Scientist: The target is the co-chaperone DjlA N-terminal domain-containing protein from Robiginitomaculaceae.

Target sequence: MIISADTDNMMRLLSQVILADGHIHKSELIAFVSGVQELGLADQSGAVLSADQIRAWFEGYKLELNKTWSTQAKDVALTHLILSLAEWPNKQAVVDVLAKISVSDAEFHIEEKTLISIVRAYWQYEGLDAPGATIVT

Starting binder sequence: QRVADRVAELFAASPGSEAAFEEGLVLMSEIWRRQRELYRAGAPPEEIRAVQEEARDTFIVVRDYYRAN

Predicted complex (target, then binder):
């Protein structure tokens, strides 16, 4: 499987919700796989990724991660991902997928709330100039 | 001193520096830590909004440096 840097970075971003509390829940992994496919993520030939390919990618990414990463290191890595994905065309779809993954285990953890809040705040400035784009009243 | 001001000073002193950029991201993580603390404490919405505004101001500094370099 050969995927673009943008696709790889997007899958890394989505996986942060699964990894946020240090425990990998089966329901979150199922929602992650579904979310990757809903966004239409594909290999460089244009073939939409299968569930098996997405799971294999995630197992490889888990091996790459240093489980001793501090919260600071995780925050820095997330900011890199957000900056690298500034040109992603449908950021609202990504936020919606992040939210679906985060509620899949019936609990909305502080780390997941923080992550989604940060992504929303950053992308509102990157891609949304319209007066009505701010959700703050 | 606001984090946005600290990051802006760092970037002004070191234009085009990958090390300075990475240090700026470390400084920005302080805002994320504060936001998590406020959520855990059940802080009122006004306090959450204030830390989000500081995050916004700091992200603009980081984004502009990233785009320029």
């Amino acid at each position: 499987m050969i995927i673009s840097a943008d696709t790889d970075n997007m899958m890394r971003l989505l996986s942060q919700v699964i990894l946020a509390d240090g425990h990998i829940h089966k329901s979150e992994l199922i929602a992650f796989v579904s979310g990757v496919q809903e966004l239409g993520l594909a290999d460089q030939s244009g073939a939409v990724l299968s569930a098996d390919q997405i799971r294999a990618w995630f197992e490889g990414y888990k091996l790459e991660l240093n489980k001793t990463w501090s919260t600071q290191a995780k925050d820095v890595a997330l900011t890199h991902l957000i900056l690298s994905l500034a040109e992603w065309p449908n950021k609202q779809a990504v936020v919606d997928v992040l939210a679906k993954i985060s509620v899949s285990d019936a609990e909305f953890h502080i780390e997941e709330k923080t992550l989604i809040s940060i992504v929303r705040a950053y992308w509102q400035y990157e891609g949304l100039d319209a007066p009505g784009a701010t959700i703050v009243t | 001193q606001r984090v946005a001001d600290r990051v802006a000073e760092l970037f002004a002193a070191s234009p085009g520096s990958e090390a300075a950029f990475e240090e700026g991201l470390v400084l920005m993580s302080e805002i994320w830590r504060r936001q998590r603390e406020l959520y855990r404490a059940g802080a009122p919405p006004e306090e959450i909004r204030a830390v989000q505004e500081e995050a916004r101001d700091t992200f603009i500094v980081v984004r502009d440096y990233y785009r320029a370099n």

Colleague: The structures and binding changes we discuss are all computed predictions, with nothing measured in the lab.

Scientist: The first trial combines the binder edits F21Q, R36F and R56E. How does it fare?

Colleague: Predicted affinity is far lower. Originally, binder Phe21 rests against target His80 and Leu83, Arg36 forms a salt bridge with target Asp75, and Arg56 hydrogen-bonds to target Tyr125. The variant cannot be placed reliably, and no single edit can be blamed. The starting design remains the template, the best design so far, on which each trial builds.

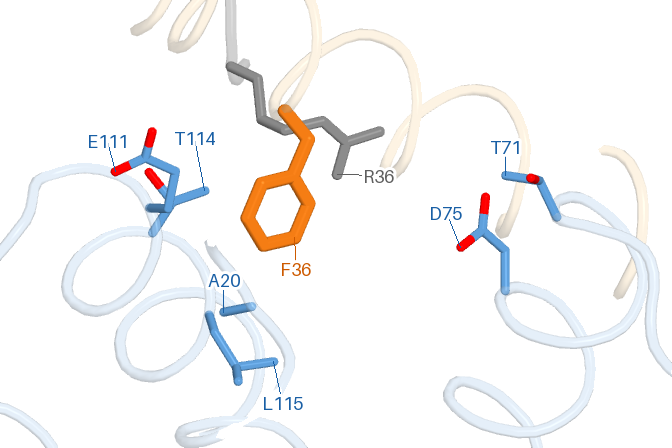
The R36F edit near target Asp75, Glu111 and Thr114, with the old side chain gray, the new one orange and target residues blue. Each close-up shows one of several predicted models, with close polar atoms joined by dashes; only those that persist from model to model count as bonds in the text.

Scientist: What about A55F?

Colleague: Predicted affinity is about the same. Binder Ala55 only grazes target Tyr122, while phenylalanine lies against target Ile118 and Ala121. The added hydrophobic contact brings no clear benefit, so alanine stays.

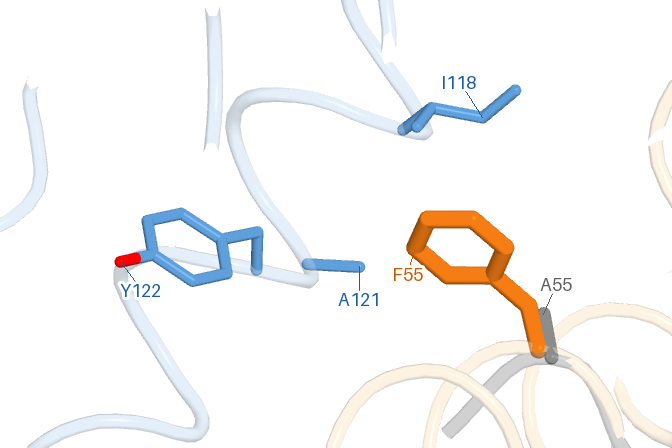
The A55F edit beside target Ile118, Ala121 and Tyr122.

Scientist: And S29R?

Colleague: It comes out far behind in the prediction. Binder Ser29, on helix 2, sits against target Asp75, and the arginine variant has no dependable pose. The charge would seem to suit aspartate, so I suspect there is too little room.

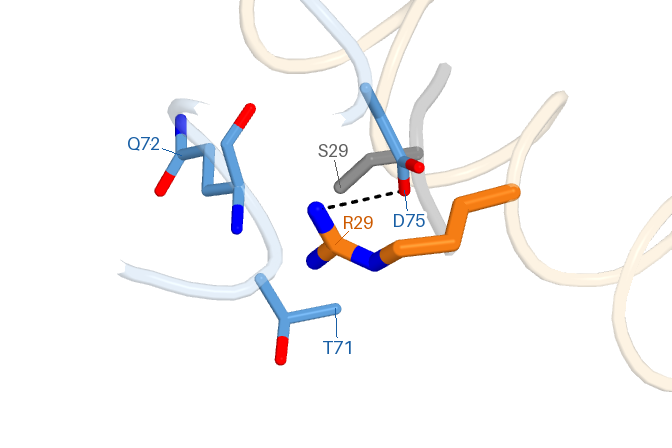
The S29R edit near target Thr71, Gln72 and Asp75.

Scientist: What does E22K do?

Colleague: It comes out roughly level in the prediction and is not kept. Binder Glu22 hydrogen-bonds to target His80, whereas lysine finds no lasting partner, and binder Phe21 also loses touch with that histidine. These contacts appear dispensable.

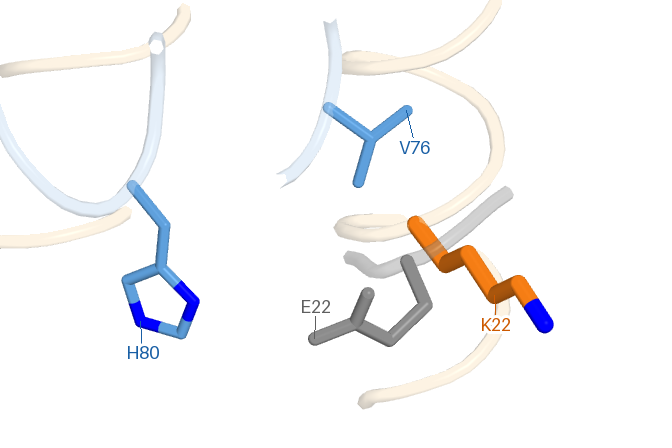
The E22K edit with target Val76 and His80.

Scientist: How about R56D, V62T and R67N together?

Colleague: Predicted affinity is lower. Binder position 56 gives up target Tyr125 and only brushes Ala121, while position 67 loses its salt bridge to target Glu126. Either residue at 62 just skims target Leu83. Losing the arginines' reach may be the cost, though the edits are not separated.

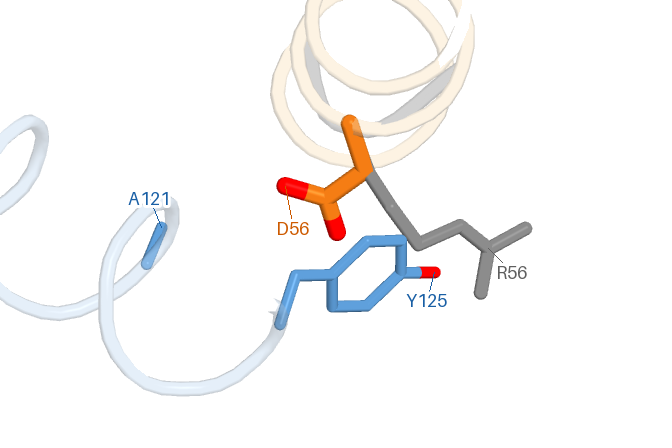
The R56D edit near target Ala121 and Tyr125.

Scientist: What happens with R63E?

Colleague: Predicted affinity is higher, so this becomes the template. Binder Arg63, on helix 3, hydrogen-bonds to the backbone of target Tyr125 and leans on Glu126. Glutamate holds no steady contact, so the contacts do not explain the gain.

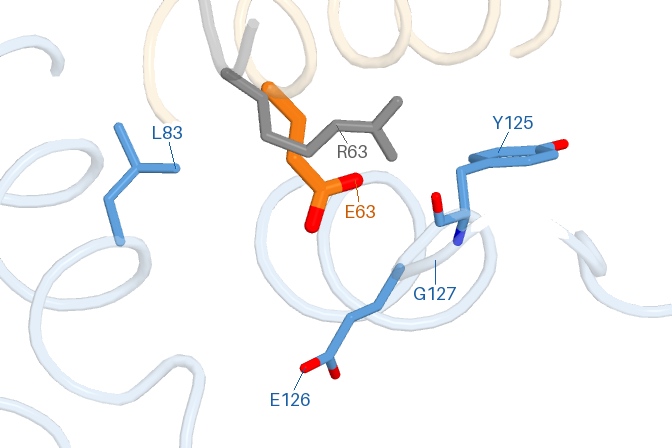
The R63E edit with target Leu83, Tyr125 and Glu126.

Scientist: And F21W, R36H and Y39I?

Colleague: That trial falls far behind in the prediction. In the template, binder Phe21 meets target His80 and Leu83, Arg36 pairs with target Asp75 and Glu111, and Tyr39 lies against target Ile110 and Lys113. The variant's placement is uncertain, but a shorter, mostly neutral histidine would probably struggle to replace those salt bridges.

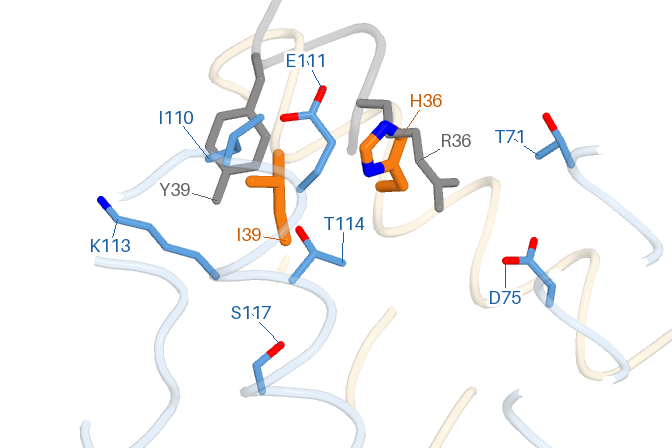
The R36H and Y39I edits near target Asp75, Ile110, Glu111 and Lys113.

Scientist: How does R56P fare?

Colleague: Predicted affinity is much lower. Binder Arg56 lies against target Tyr125, and with proline no reliable pose emerges. Proline lacks the backbone hydrogen-bond donor a helix uses, so it probably disrupts helix 3.

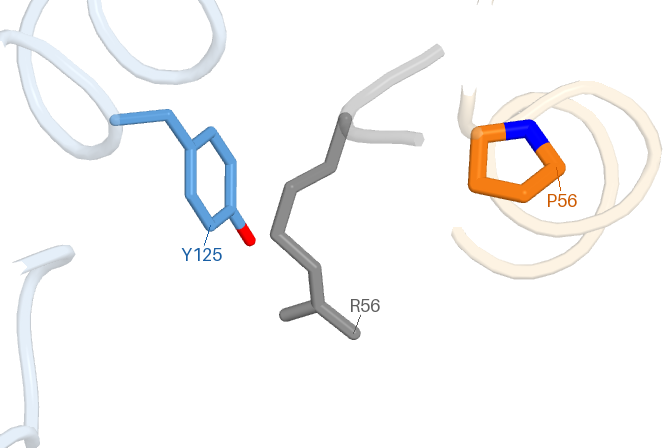
The R56P variant laid onto the earlier design's pose, beside target Tyr125.

Scientist: And R56L, at the same position?

Colleague: The prediction hardly changes, and the template keeps arginine. Leucine also rests on target Tyr125, suggesting that nonpolar contact with the ring matters more here than positive charge.

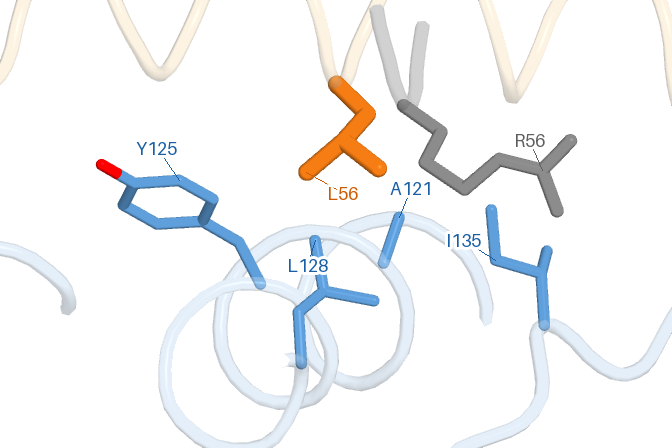
The R56L edit with target Ala121, Tyr125 and Leu128.

Scientist: What about S29K?

Colleague: Predicted affinity is far lower. Serine's fit against target Asp75 gives way to a complex that cannot be modelled with confidence. Lysine behaves as arginine does, which again suggests that long, positive side chains do not fit.

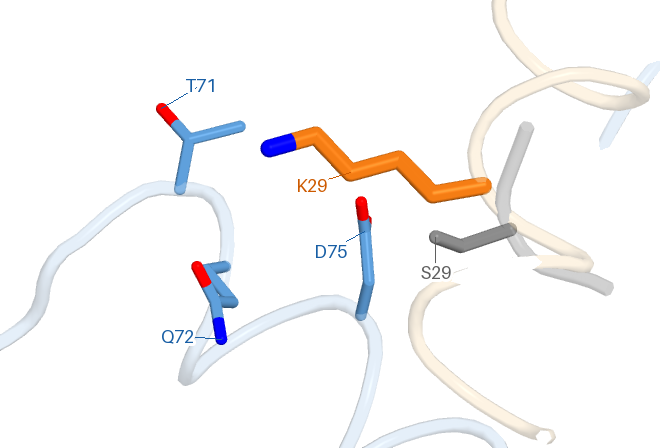
The S29K edit near target Thr71, Gln72 and Asp75.

Scientist: What does R36Q do?

Colleague: It comes out far behind in the prediction. Glutamine still touches target Thr114 but loses Ile110 and the salt bridges to Asp75 and Glu111. Binder Arg33 picks up target Asp75, apparently without compensating. This single edit points to a need for a long, positive side chain at 36.

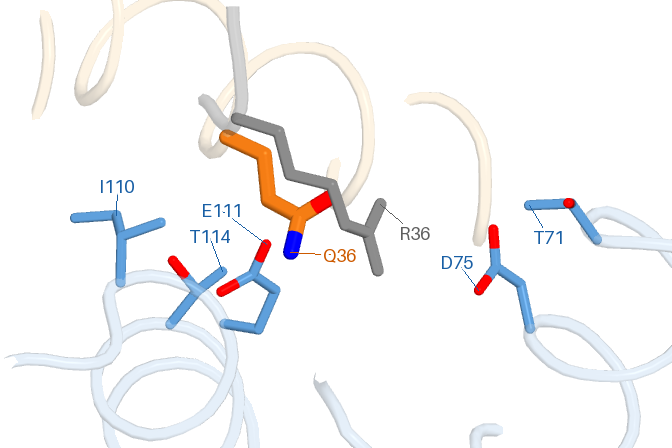
The R36Q edit among target Asp75, Ile110, Glu111 and Thr114.

Scientist: And W32V?

Colleague: Predicted affinity is lower. Binder Trp32 spreads across target Thr114, Ser117, Ile118 and Ala121 and hydrogen-bonds to Tyr122. Valine touches target Asp75, Ile118 and Tyr122, and neighbouring contacts shift. Its small side chain cannot make that hydrogen bond and probably fills the space less well.

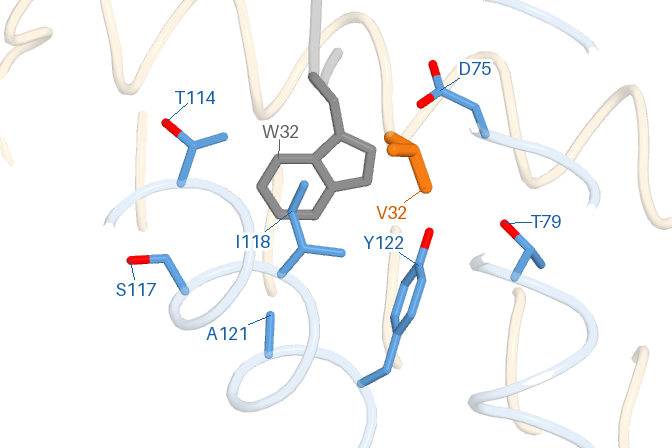
The W32V edit with target Asp75, Thr114, Ile118 and Tyr122.

Scientist: How do L25Q, E63K and Y66V fare together?

Colleague: They land far behind in the prediction, with no trustworthy pose. In the template, binder Leu25 nestles against target Val76, Thr79 and His80, Tyr66 meets target Leu83, and binder Glu63 has no steady partner. Lost hydrophobic packing is plausible, but the charge reversal could also contribute.

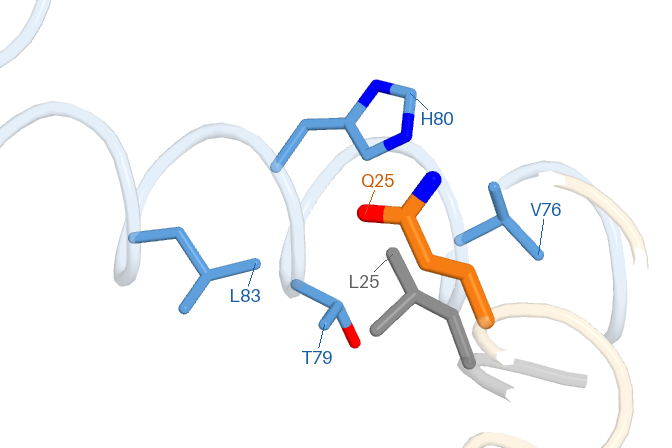
The L25Q edit near target Val76, Thr79, His80 and Leu83.

Scientist: What about S14N, M28G and E54D?

Colleague: Predicted affinity is far higher, and all three enter the template. Binder positions 14, in a loop, and 54 make no lasting target contact before or after. Glycine at 28 gives up methionine's contact with target Tyr122. Elsewhere, binder Gln35 gains target Thr114 and Ile118, and Ser29 gains target Val76, while binder Phe21, Glu22 and Leu25 shed contacts. Removing methionine's bulk may let helix 2 settle differently, but no variant isolates that edit.

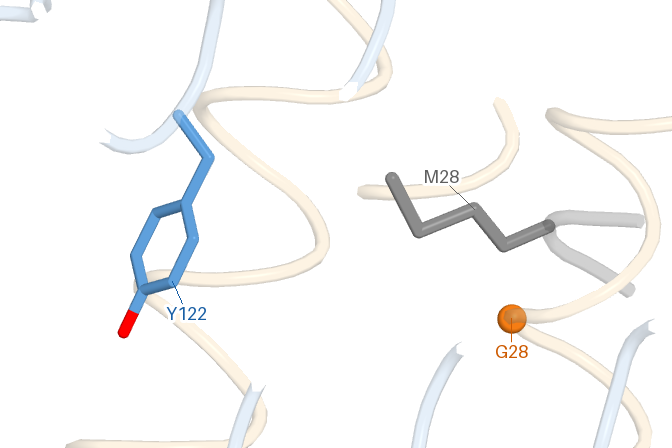
The M28G edit beside target Tyr122.

Scientist: And V62L?

Colleague: It comes out ahead in the prediction and is carried forward. Both side chains touch target Leu83, but with leucine, binder Phe21 and Glu63 reach it too. Binder Phe59 loses that contact, and Arg36 loses its bridge to target Glu111. The longer side chain may improve the fit around Leu83.

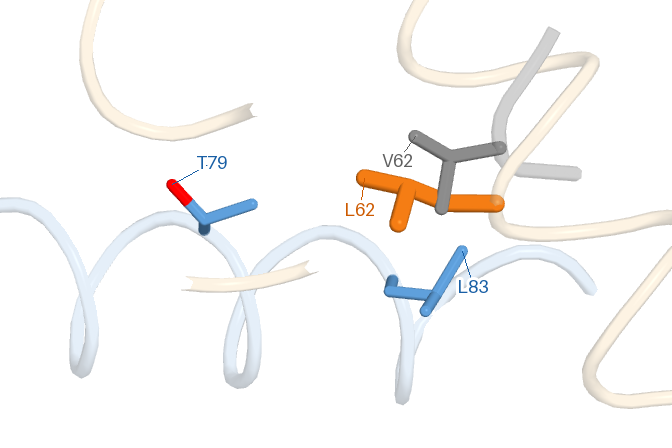
The V62L edit with target Thr79 and Leu83.

Scientist: What happens with A55G, R56H and F59K?

Colleague: Predicted affinity is much lower. Binder Phe59 fits against target Thr79, Ile82, Ile118 and Tyr122, whereas lysine keeps only Tyr122, adding a hydrogen bond to its backbone. Glycine at 55 loses target Ile118, and histidine at 56 keeps target Tyr125 while bonding to the backbone of Ala121. A charge in this largely hydrophobic patch is a likely cost, though the other edits may share it.

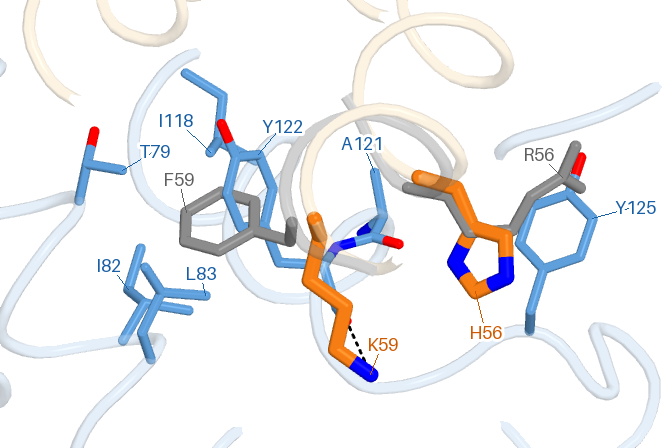
The F59K and R56H edits near target Ile82, Ile118, Tyr122 and Tyr125.

Scientist: And Y39T, R56F and E63Y?

Colleague: The trial comes out behind in the prediction. Threonine at 39 keeps target Ile110 and Lys113 but loses Thr114 and Ser117. Phenylalanine at 56 trades target Tyr125 for Tyr122 and Gln124. Tyrosine at 63 replaces a like-charge approach to target Glu87 with a hydrogen bond, but loses the bond to Tyr122. Which change dominates is unclear.

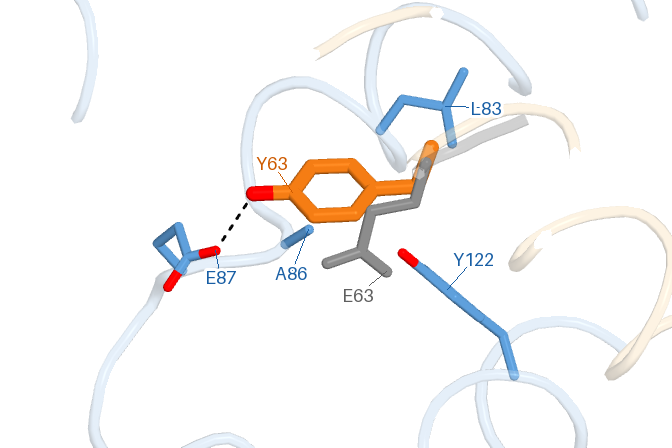
The E63Y edit with target Leu83, Ala86, Glu87 and Tyr122.

Scientist: Which design is best overall?

Colleague: The one carrying S14N, M28G, E54D, V62L and R63E. Its predicted affinity is far higher than the starting design's, and its interface is modelled with confidence.

Its sequence: QRVADRVAELFAANPGSEAAFEEGLVLGSEIWRRQRELYRAGAPPEEIRAVQEDARDTFIVLEDYYRAN

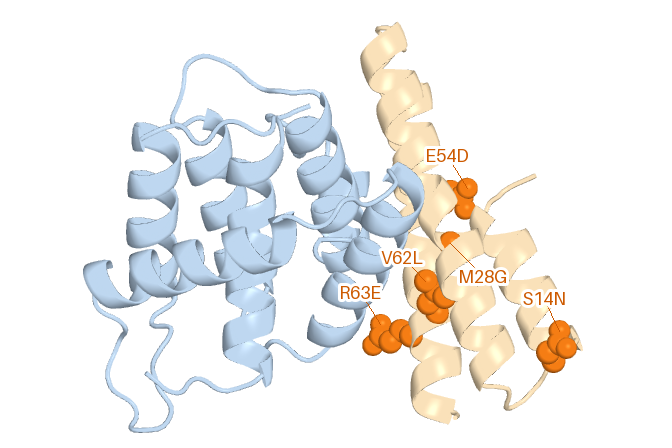
The whole final complex, with the target pale blue, the binder pale orange and side chains that differ from the start as orange spheres.

Scientist: So what does this target want from a binder?

Colleague: The predictions favor a large aromatic at binder position 32, reaching target Leu78, Ile82, Leu115 and Ile118 in the final model, and arginine at 36, paired with target Asp75. They also favor leucine over valine at 62, against target Leu83, and glutamate over arginine at 63. Binder Phe59, Tyr39, Leu25 and Phe21 appear to supply useful hydrophobic packing, though that evidence comes from combined edits, as does the case for glycine at 28. Position 56 accepts arginine or leucine against target Tyr125. The predictions argue against long, positive side chains at 29, proline at 56, shrinking Trp32 and removing the charge from Arg36.